# Designing a minibinder against a Myxococcia peroxiredoxin

The target is a thioredoxin-dependent peroxiredoxin from Myxococcia, a member of an enzyme family that reduces peroxides.

Target sequence: MSLGIGQIAPNASGQLPDHSTFTVHGARGRTLVLFFYPKDFTGGCTREVCSFRDAFGELSGEGGARVVGVSRDDVETHKRFIAAHGLQYELVADPAGEMAEAFQVKRLGGLIFQKRVTYVIDAAGVIRGIFHHEFAIDSHVEDVRRCLASLRPTA

Starting design, an 89-residue helical minibinder: DILEMMKKAMKHEKEIYRQLKELGEEAEDEEEIELAEDALDILKQMIEYLEKQGLVTEEAKELRDEALRYYRKMRRLIRRFKRLLRRRQ

A model of the two together, with the target as the first chain:
């Protein structure tokens, strides 16, 4: 069954750069931007993490979102990638593909690189946006920006 | 660069098509359809991106044309697999 807007996001886990456990349900209480990407240190993925880096202040500001990237790279690889590009947000290691499976971004059971998909999950854990862009890398941030704006009440 | 990423993606989608086509009437369930539909969506995204960029180089035009050929092939394959599944139900 495909995940859809309005559904509760599945609870899945991976490891943060400090080796502590990240869980999707543990991230409730704050809007979560959860973006899945294929692999650290590749051109498209570098562009994507830098795009989120450049928008981070806007996305994570007062009342804003937690930004979390997910790939199957291990914690040590993520730490090097964060340092190389000055990322101010977290990358979760999903080496067993648990998060990728739960969020339906695996291809060929994990034999090839996972899809490039961004989820916006609100503070109650409800999926509010699902954005799949393999080549229009900057569209992920653009879509997140619009989605987050739609979640804030107007003054 | 994005074009190199697309070339790698195109290689993968062509291989997925070849494997699915070789299955033919042995396609067993909805997983083959899902795999094919994922490939179709990726090919569609490739075509849309290249056309939005204006097909400036011959390389981009050739890649778009190849992606369009495989998009059409994959769509026909998906239709065939759906008919096969209905006949088994």
């Amino acid at each position: 069954m495909s995940l859809g807007i309005g559904q509760i996001a599945p609870n899945a886990s991976g490891q943060l750069p400090d080796h502590s456990t990240f869980t999707v349900h543990g991230a409730r209480g704050r809007t979560l931007v959860l973006f899945f990407y294929p692999k650290d240190f590749t051109g498209g993925c570098t562009r994507e993490v830098c795009s989120f880096r450049d928008a981070f202040g806007e996305l994570s500001g007062e009342g804003g979102a937690r930004v979390v990237g997910v790939s199957r790279d291990d914690v040590e690889t993520h730490k090097r990638f964060i340092a190389a590009h000055g990322l101010q947000y977290e990358l979760v290691a999903d080496p067993a593909g648990e998060m990728a499976e739960a969020f339906q971004v695996k291809r060929l059971g994990g034999l090839i690189f996972q899809k490039r998909v961004t989820y916006v999950i609100d503070a109650a854990g409800v999926i509010r946006g699902i954005f799949h862009h393999e080549f229009a890398i900057d569209s992920h941030v653009e879509d997140v920006r619009r989605c987050l704006a739609s979640l804030r009440p107007t003054a | 660069d994005i074009l190199e990423m697309m070339k790698k993606a195109m290689k993968h989608e062509k291989e997925i098509y070849r494997q699915l086509k070789e299955l033919g009437e042995e396609a067993e369930d909805e997983e083959e359809i899902e795999l094919a539909e994922d490939a179709l969506d990726i090919l569609k995204q490739m075509i849309e991106y290249l056309e939005k960029q204006g097909l400036v180089t011959e390389e981009a035009k050739e890649l778009r044309d190849e992606a369009l050929r495989y998009y059409r092939k994959m769509r026909r394959l998906i239709r065939r697999f759906k008919r096969l599944l209905r006949r088994r139900q």

The site lies mostly on loops of the target. One stretch carries the basic target residues R107 and K115 and the hydrophobic L108. Another runs from target H132, in a strand, through E134, F135 and A136.

The binder meets this surface with helices 1 and 2. Its M5, M6, A9, I42, Q45, M46 and Y49 gather around target F135, while its E13 and D38 form salt bridges with target R107 and K115, respectively. Below, target residues are labelled as such, and all others belong to the binder.

All structures and effects on binding come from a computer model's assessment of the interface, not from measurement. Each variant is compared with its parent, the best design so far.

## 1. M5K/M46V

With M5K/M46V, predicted affinity falls sharply. In the parent, M5 on helix 1 and M46 on helix 2 both rest against target F135, but the variant has no reliable placement on the target. Lysine adds charge beside an aromatic ring and valine has less reach than methionine, so either edit could spoil the packing. The starting design remains the parent.

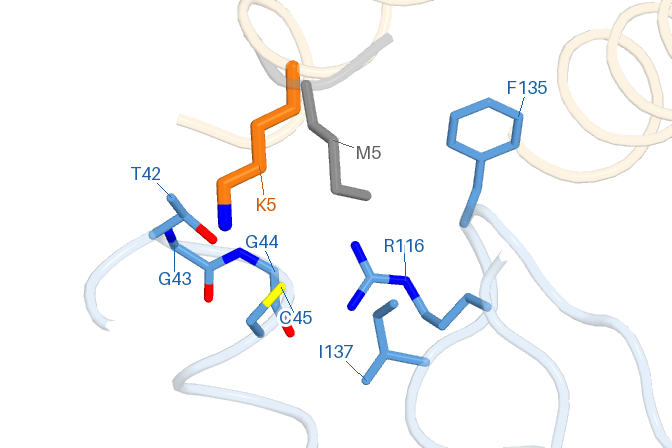
M5K, overlaid on the parent's pose near target R116, F135 and I137, with the old side chain gray, the new one orange and target residues blue. The close-ups each come from a single predicted structure, whose polar contacts are dashed; the discussion ignores those that don't recur across predictions.

## 2. L35D/M46W

The L35D/M46W variant is expected to be a weaker binder. On the parent's helix 2, L35 lies against target L108 and M46 against target F135. The variant's binding mode is uncertain. Short, charged aspartate may be a poor partner for leucine, or tryptophan may crowd the phenylalanine. Neither edit is kept.

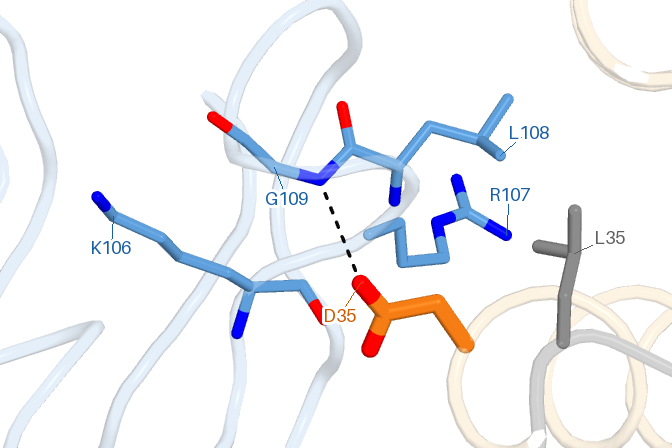
L35D beside target K106, R107, L108 and G109.

## 3. Q45Y

Q45Y makes the design far less likely to bind, by the model. Q45, on helix 2, hydrogen-bonds to the backbone of target H132 and E134 and lies against target E134 and F135. With tyrosine, the model cannot settle on a bound arrangement. A rigid ring probably cannot reproduce the way glutamine's amide meets that backbone, and Q45 stays.

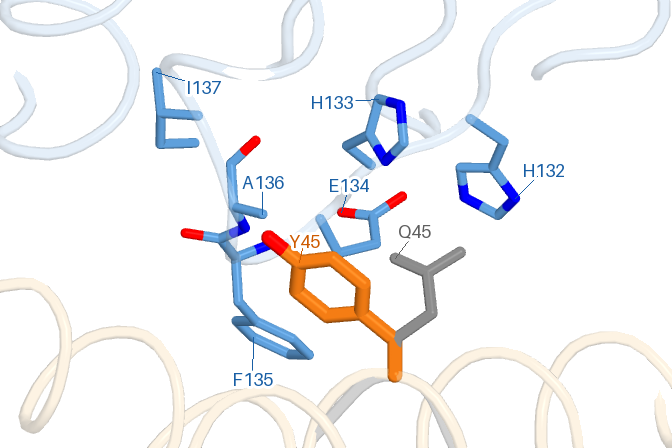
Q45Y, overlaid on the parent's pose along target H132 through I137.

## 4. I2W/A39W

Predicted affinity decreases greatly with I2W/A39W. In the parent, I2 on helix 1 only grazes target R47, F135 and I137, and A39 on helix 2 just reaches target R107. No dependable complex emerges for the variant, which is discarded. Light contact need not mean there is room for tryptophan, although the effects of these edits cannot be separated.

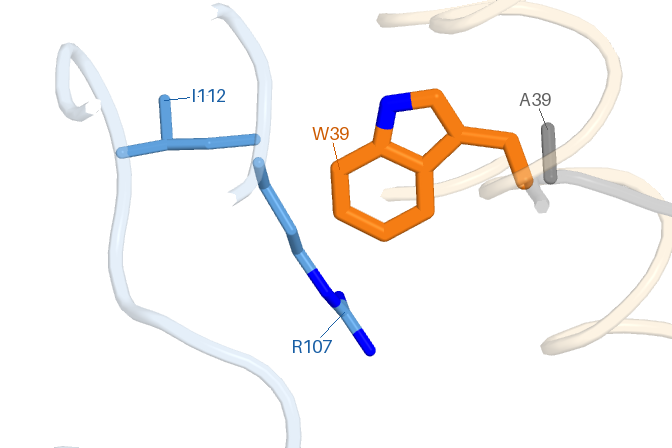
A39W near target R107 and I112.

## 5. D38W/M46F

D38W/M46F is expected to give a much weaker binder. These helix 2 edits remove the carboxylate that pairs with target K115 and put a stiff ring in place of the flexible methionine beside target F135. Lost charge pairing and crowding are both plausible causes, but the modelled complex is too uncertain to decide between them. The parent is unchanged.

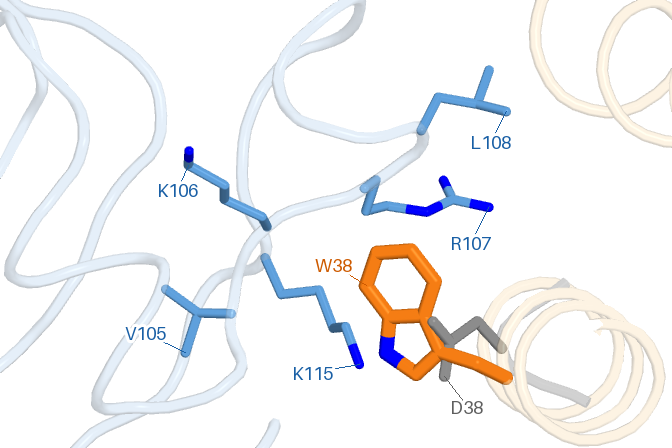
D38W, overlaid on the parent's pose near target R107, L108 and K115.

## 6. I16V

With I16V, predicted affinity rises. I16, on helix 1, only brushes target R107, L108 and I112, whereas the smaller valine settles against target L108. Nearby, H12 gains packing with target I112 and F113, and Q19 with target L108. Removing one carbon may let the helix sit more snugly against this hydrophobic loop. The variant becomes the parent.

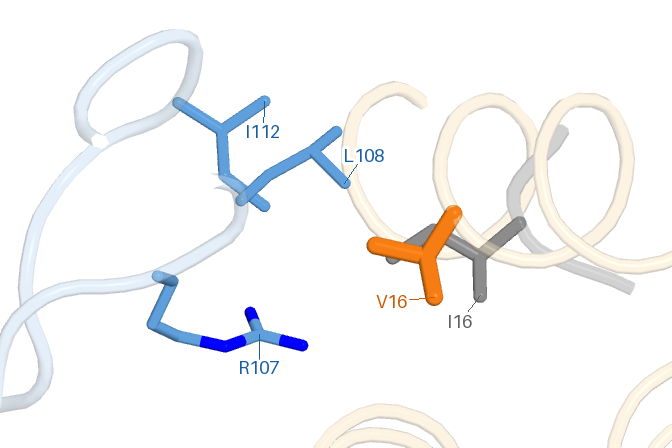
I16V with target R107, L108 and I112.

## 7. A9Y/D38Q

The model finds A9Y/D38Q much less likely to bind. On helix 1, Y9 keeps alanine's contact with target F135, adds packing with target I112 and E134, and hydrogen-bonds to the latter. Q38 gives up the salt bridge to target K115 for a hydrogen bond to the backbone of target L108. H12 also loses target F113, and Q19 loses target L108.

The new contacts apparently fail to repay these losses, whether the cause is bulk at position 9, the missing charge at 38 or both. Both edits are dropped.

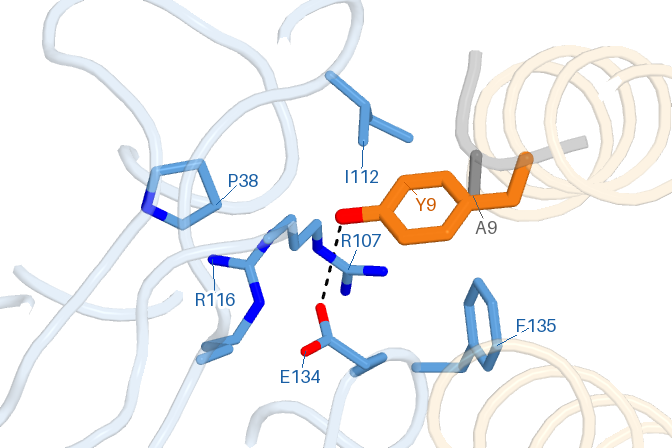
A9Y among target R107, I112, E134 and F135.

## 8. A39E

Predicted affinity falls steeply with A39E. Alanine makes only glancing contact with target R107, and glutamate might seem a natural partner for that arginine, yet the variant cannot be placed with confidence. Together with the earlier variant containing A39W, this suggests that position 39 has little room for a larger side chain. A39 is retained.

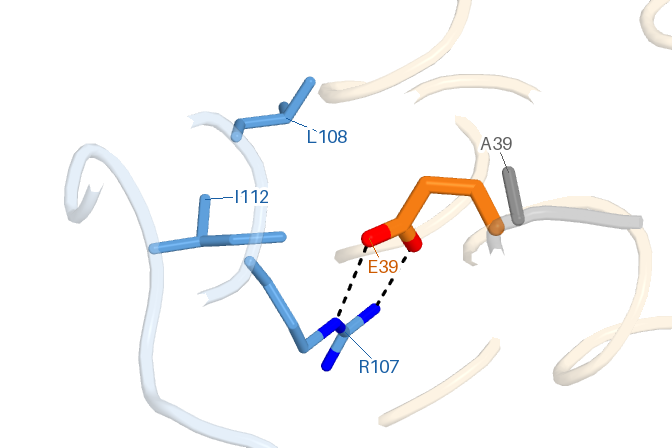
A39E near target R107, L108 and I112.

## 9. E32A/L35E

E32A/L35E is expected to be a stronger binder. Position 32, on helix 2, has no consistent target contact before or after. E35 preserves leucine's packing against target L108 and adds a hydrogen bond to its backbone. D38 gains packing with target R107, while Q19 loses its packing with target L108.

Glutamate, longer than the aspartate tried earlier, may have the reach to combine packing with a polar contact, though E32A could also contribute. Both edits are carried forward.

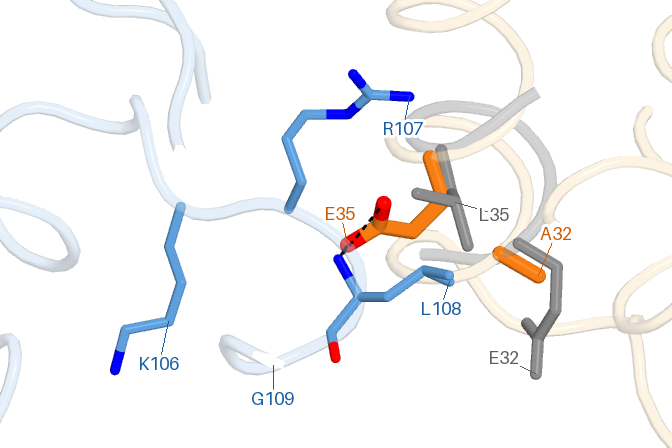
L35E and E32A, with target K106 through G109.

## 10. M6F/Q45T

M6F/Q45T brings a large decrease in predicted affinity. In the parent, both M6 on helix 1 and Q45 touch target F135, and Q45 also bonds to the target backbone. The variant yields no trustworthy bound structure. Threonine may be too short to make those bonds, and phenylalanine may fit poorly at position 6. The parent stands.

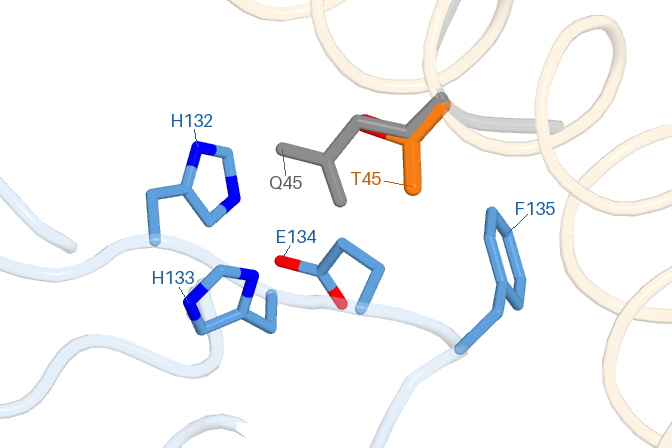
Q45T, overlaid on the parent's pose beside target H132 through F135.

## 11. Q19K/E34L

Predicted affinity is essentially unchanged by Q19K/E34L. Position 19 on helix 1 only skims target L108 with either side chain, and position 34 on helix 2 makes no lasting contact in either design. These peripheral locations probably explain why the changes in charge matter so little. The edits are not adopted.

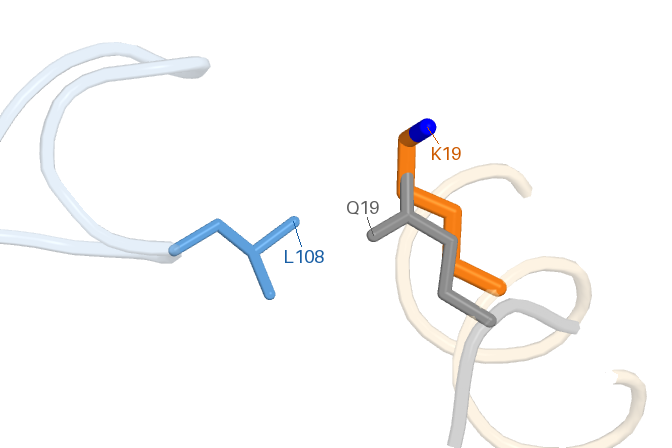
Q19K near target L108.

## 12. I2L/K44R

With I2L/K44R, predicted affinity increases. I2 grazes target F135, and L2 grazes both target R47 and F135. Position 44, on helix 2, has no steady partner on the target as lysine or arginine. The contacts do not explain the gain. Both edits join the parent.

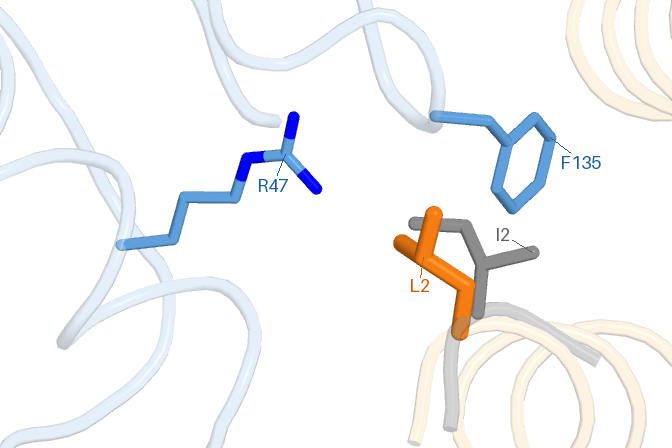
I2L with target R47 and F135.

## 13. D38I/M46R

The D38I/M46R variant is expected to be a far weaker binder. D38 lies against target R107 and K115 and forms a salt bridge with the lysine, whereas I38 hardly reaches either. R46 still touches target F135 but brings charge into a largely hydrophobic cluster.

L2 and I42 gain packing with target R47 and R107, respectively, but A9 loses target F135, and D41 loses its hydrogen bond to target H132. Either edit could drive this rearrangement, and neither is kept.

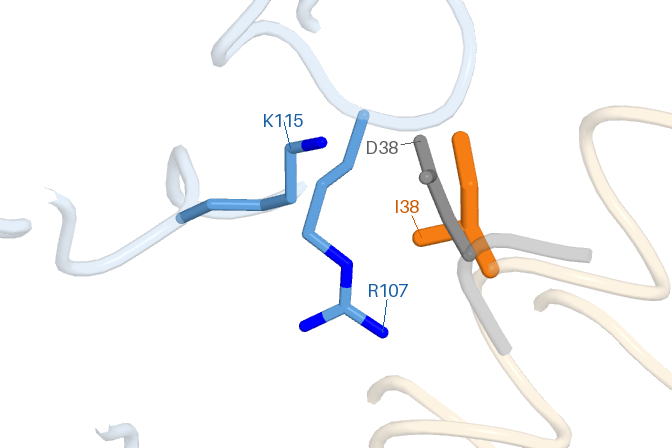
D38I beside target R107 and K115.

## 14. L2E/A9S

L2E/A9S makes the design more likely to bind, by the model. Where leucine only brushed target R47, E2 forms a salt bridge with it. S9 remains small and keeps alanine's packing against target F135. The new charge pair is a plausible source of the gain, although neither edit is tested alone. This variant becomes the parent.

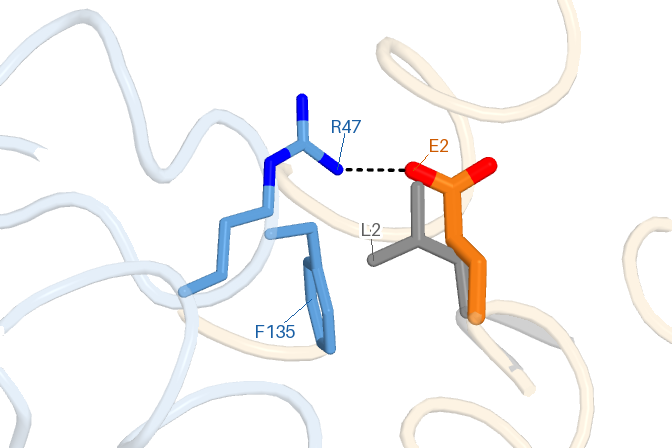
L2E with target R47 and F135.

## 15. I42N

Predicted affinity decreases with I42N. I42, on helix 2, fits against target H132, E134 and F135, while asparagine retains only the phenylalanine contact. Q45 picks up packing with target E134, but this apparently cannot replace isoleucine's broader hydrophobic surface. I42 stays.

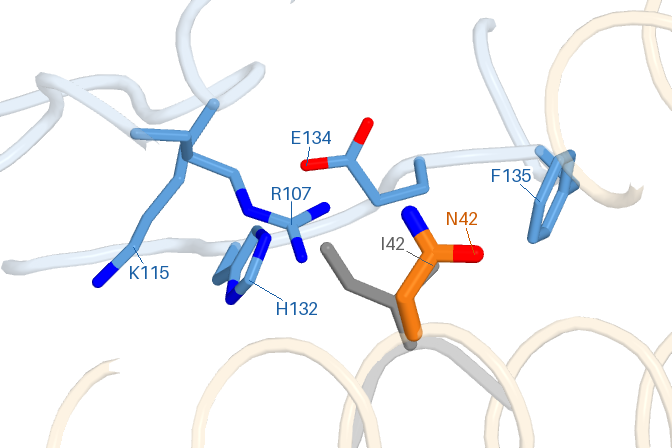
I42N among target R107, K115, H132, E134 and F135.

## 16. D38W/M46F

When D38W/M46F is made in the current parent, predicted affinity falls sharply. As in variant 5, the edits replace the acidic partner of target K115 and a methionine against target F135, and no convincing complex forms in the model. The edits adopted since then do not appear to compensate, and the pair is again discarded.

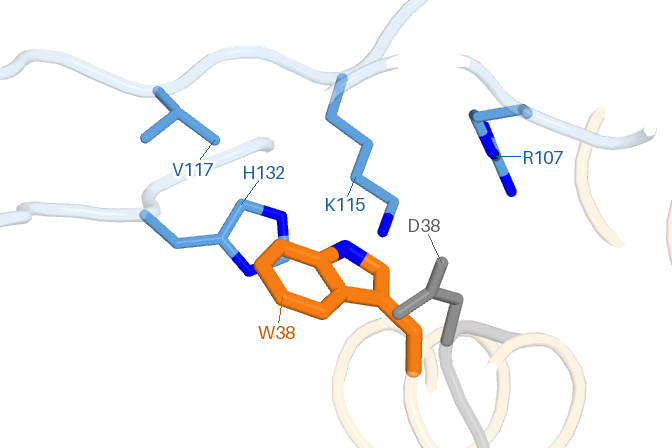
D38W near target R107, K115, V117 and H132.

## 17. Q45I

Q45I is expected to make a much weaker binder. The parent's Q45 hydrogen-bonds to target H132 and to the backbone of target H132 and E134, while resting against target F135. The variant's position on the target is unresolved. Isoleucine's side chain cannot make hydrogen bonds, and the tyrosine and threonine variants also fit the inference that this position needs glutamine's reach and amide. The edit is rejected.

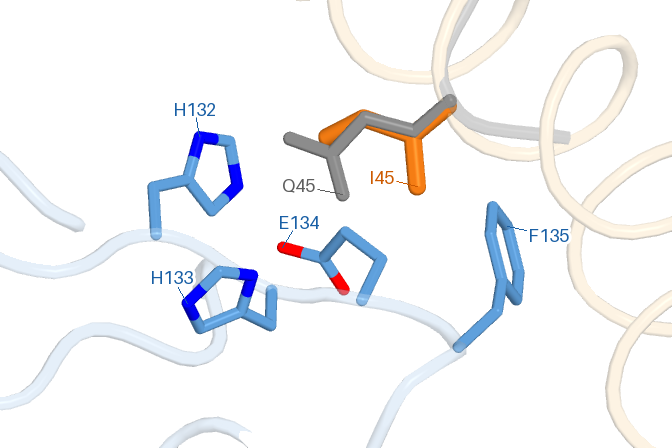
Q45I, overlaid on the parent's pose beside target H132 through F135.

## The final design

The best design is variant 14, which is expected to be a far stronger binder than the start. It carries I2E/A9S/I16V/E32A/L35E/K44R, with position 2 having passed through leucine.

Final sequence: DELEMMKKSMKHEKEVYRQLKELGEEAEDEEAIEEAEDALDILRQMIEYLEKQGLVTEEAKELRDEALRYYRKMRRLIRRFKRLLRRRQ

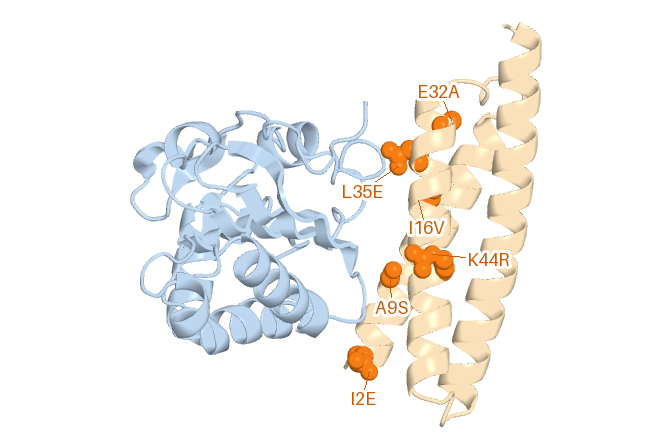
The final complex, with the target pale blue, the binder pale orange and side chains that differ from the start as orange spheres.

## What this target wants from a binder

The predictions favor a largely hydrophobic pocket around target F135, built from binder M5, M6, I42, M46 and Y49, with a small residue at position 9. Beside it, they favor glutamine at 45 for hydrogen bonding to the target backbone, with D41 bonding to target H132. Single edits directly support keeping Q45, I42 and the small A39.

Around this center, the favored design matches basic target residues with acids: E2 with target R47, E13 with target R107 and D38 with target K115. Target L108 is met by valine at 16 and by glutamate at 35, which also reaches its backbone. Binder H12 and K8 cover target I112 and F113, respectively.

The predictions argue against replacing Q45, making position 42 polar or enlarging position 39. Variants that remove the acid at 38, replace the pocket methionines, or put a large aromatic residue at 2 or 9 also lose predicted affinity, though that evidence comes only from paired edits. Overall, the model favors preserving the pocket and refining its edges through modest changes in size and well-placed acidic side chains.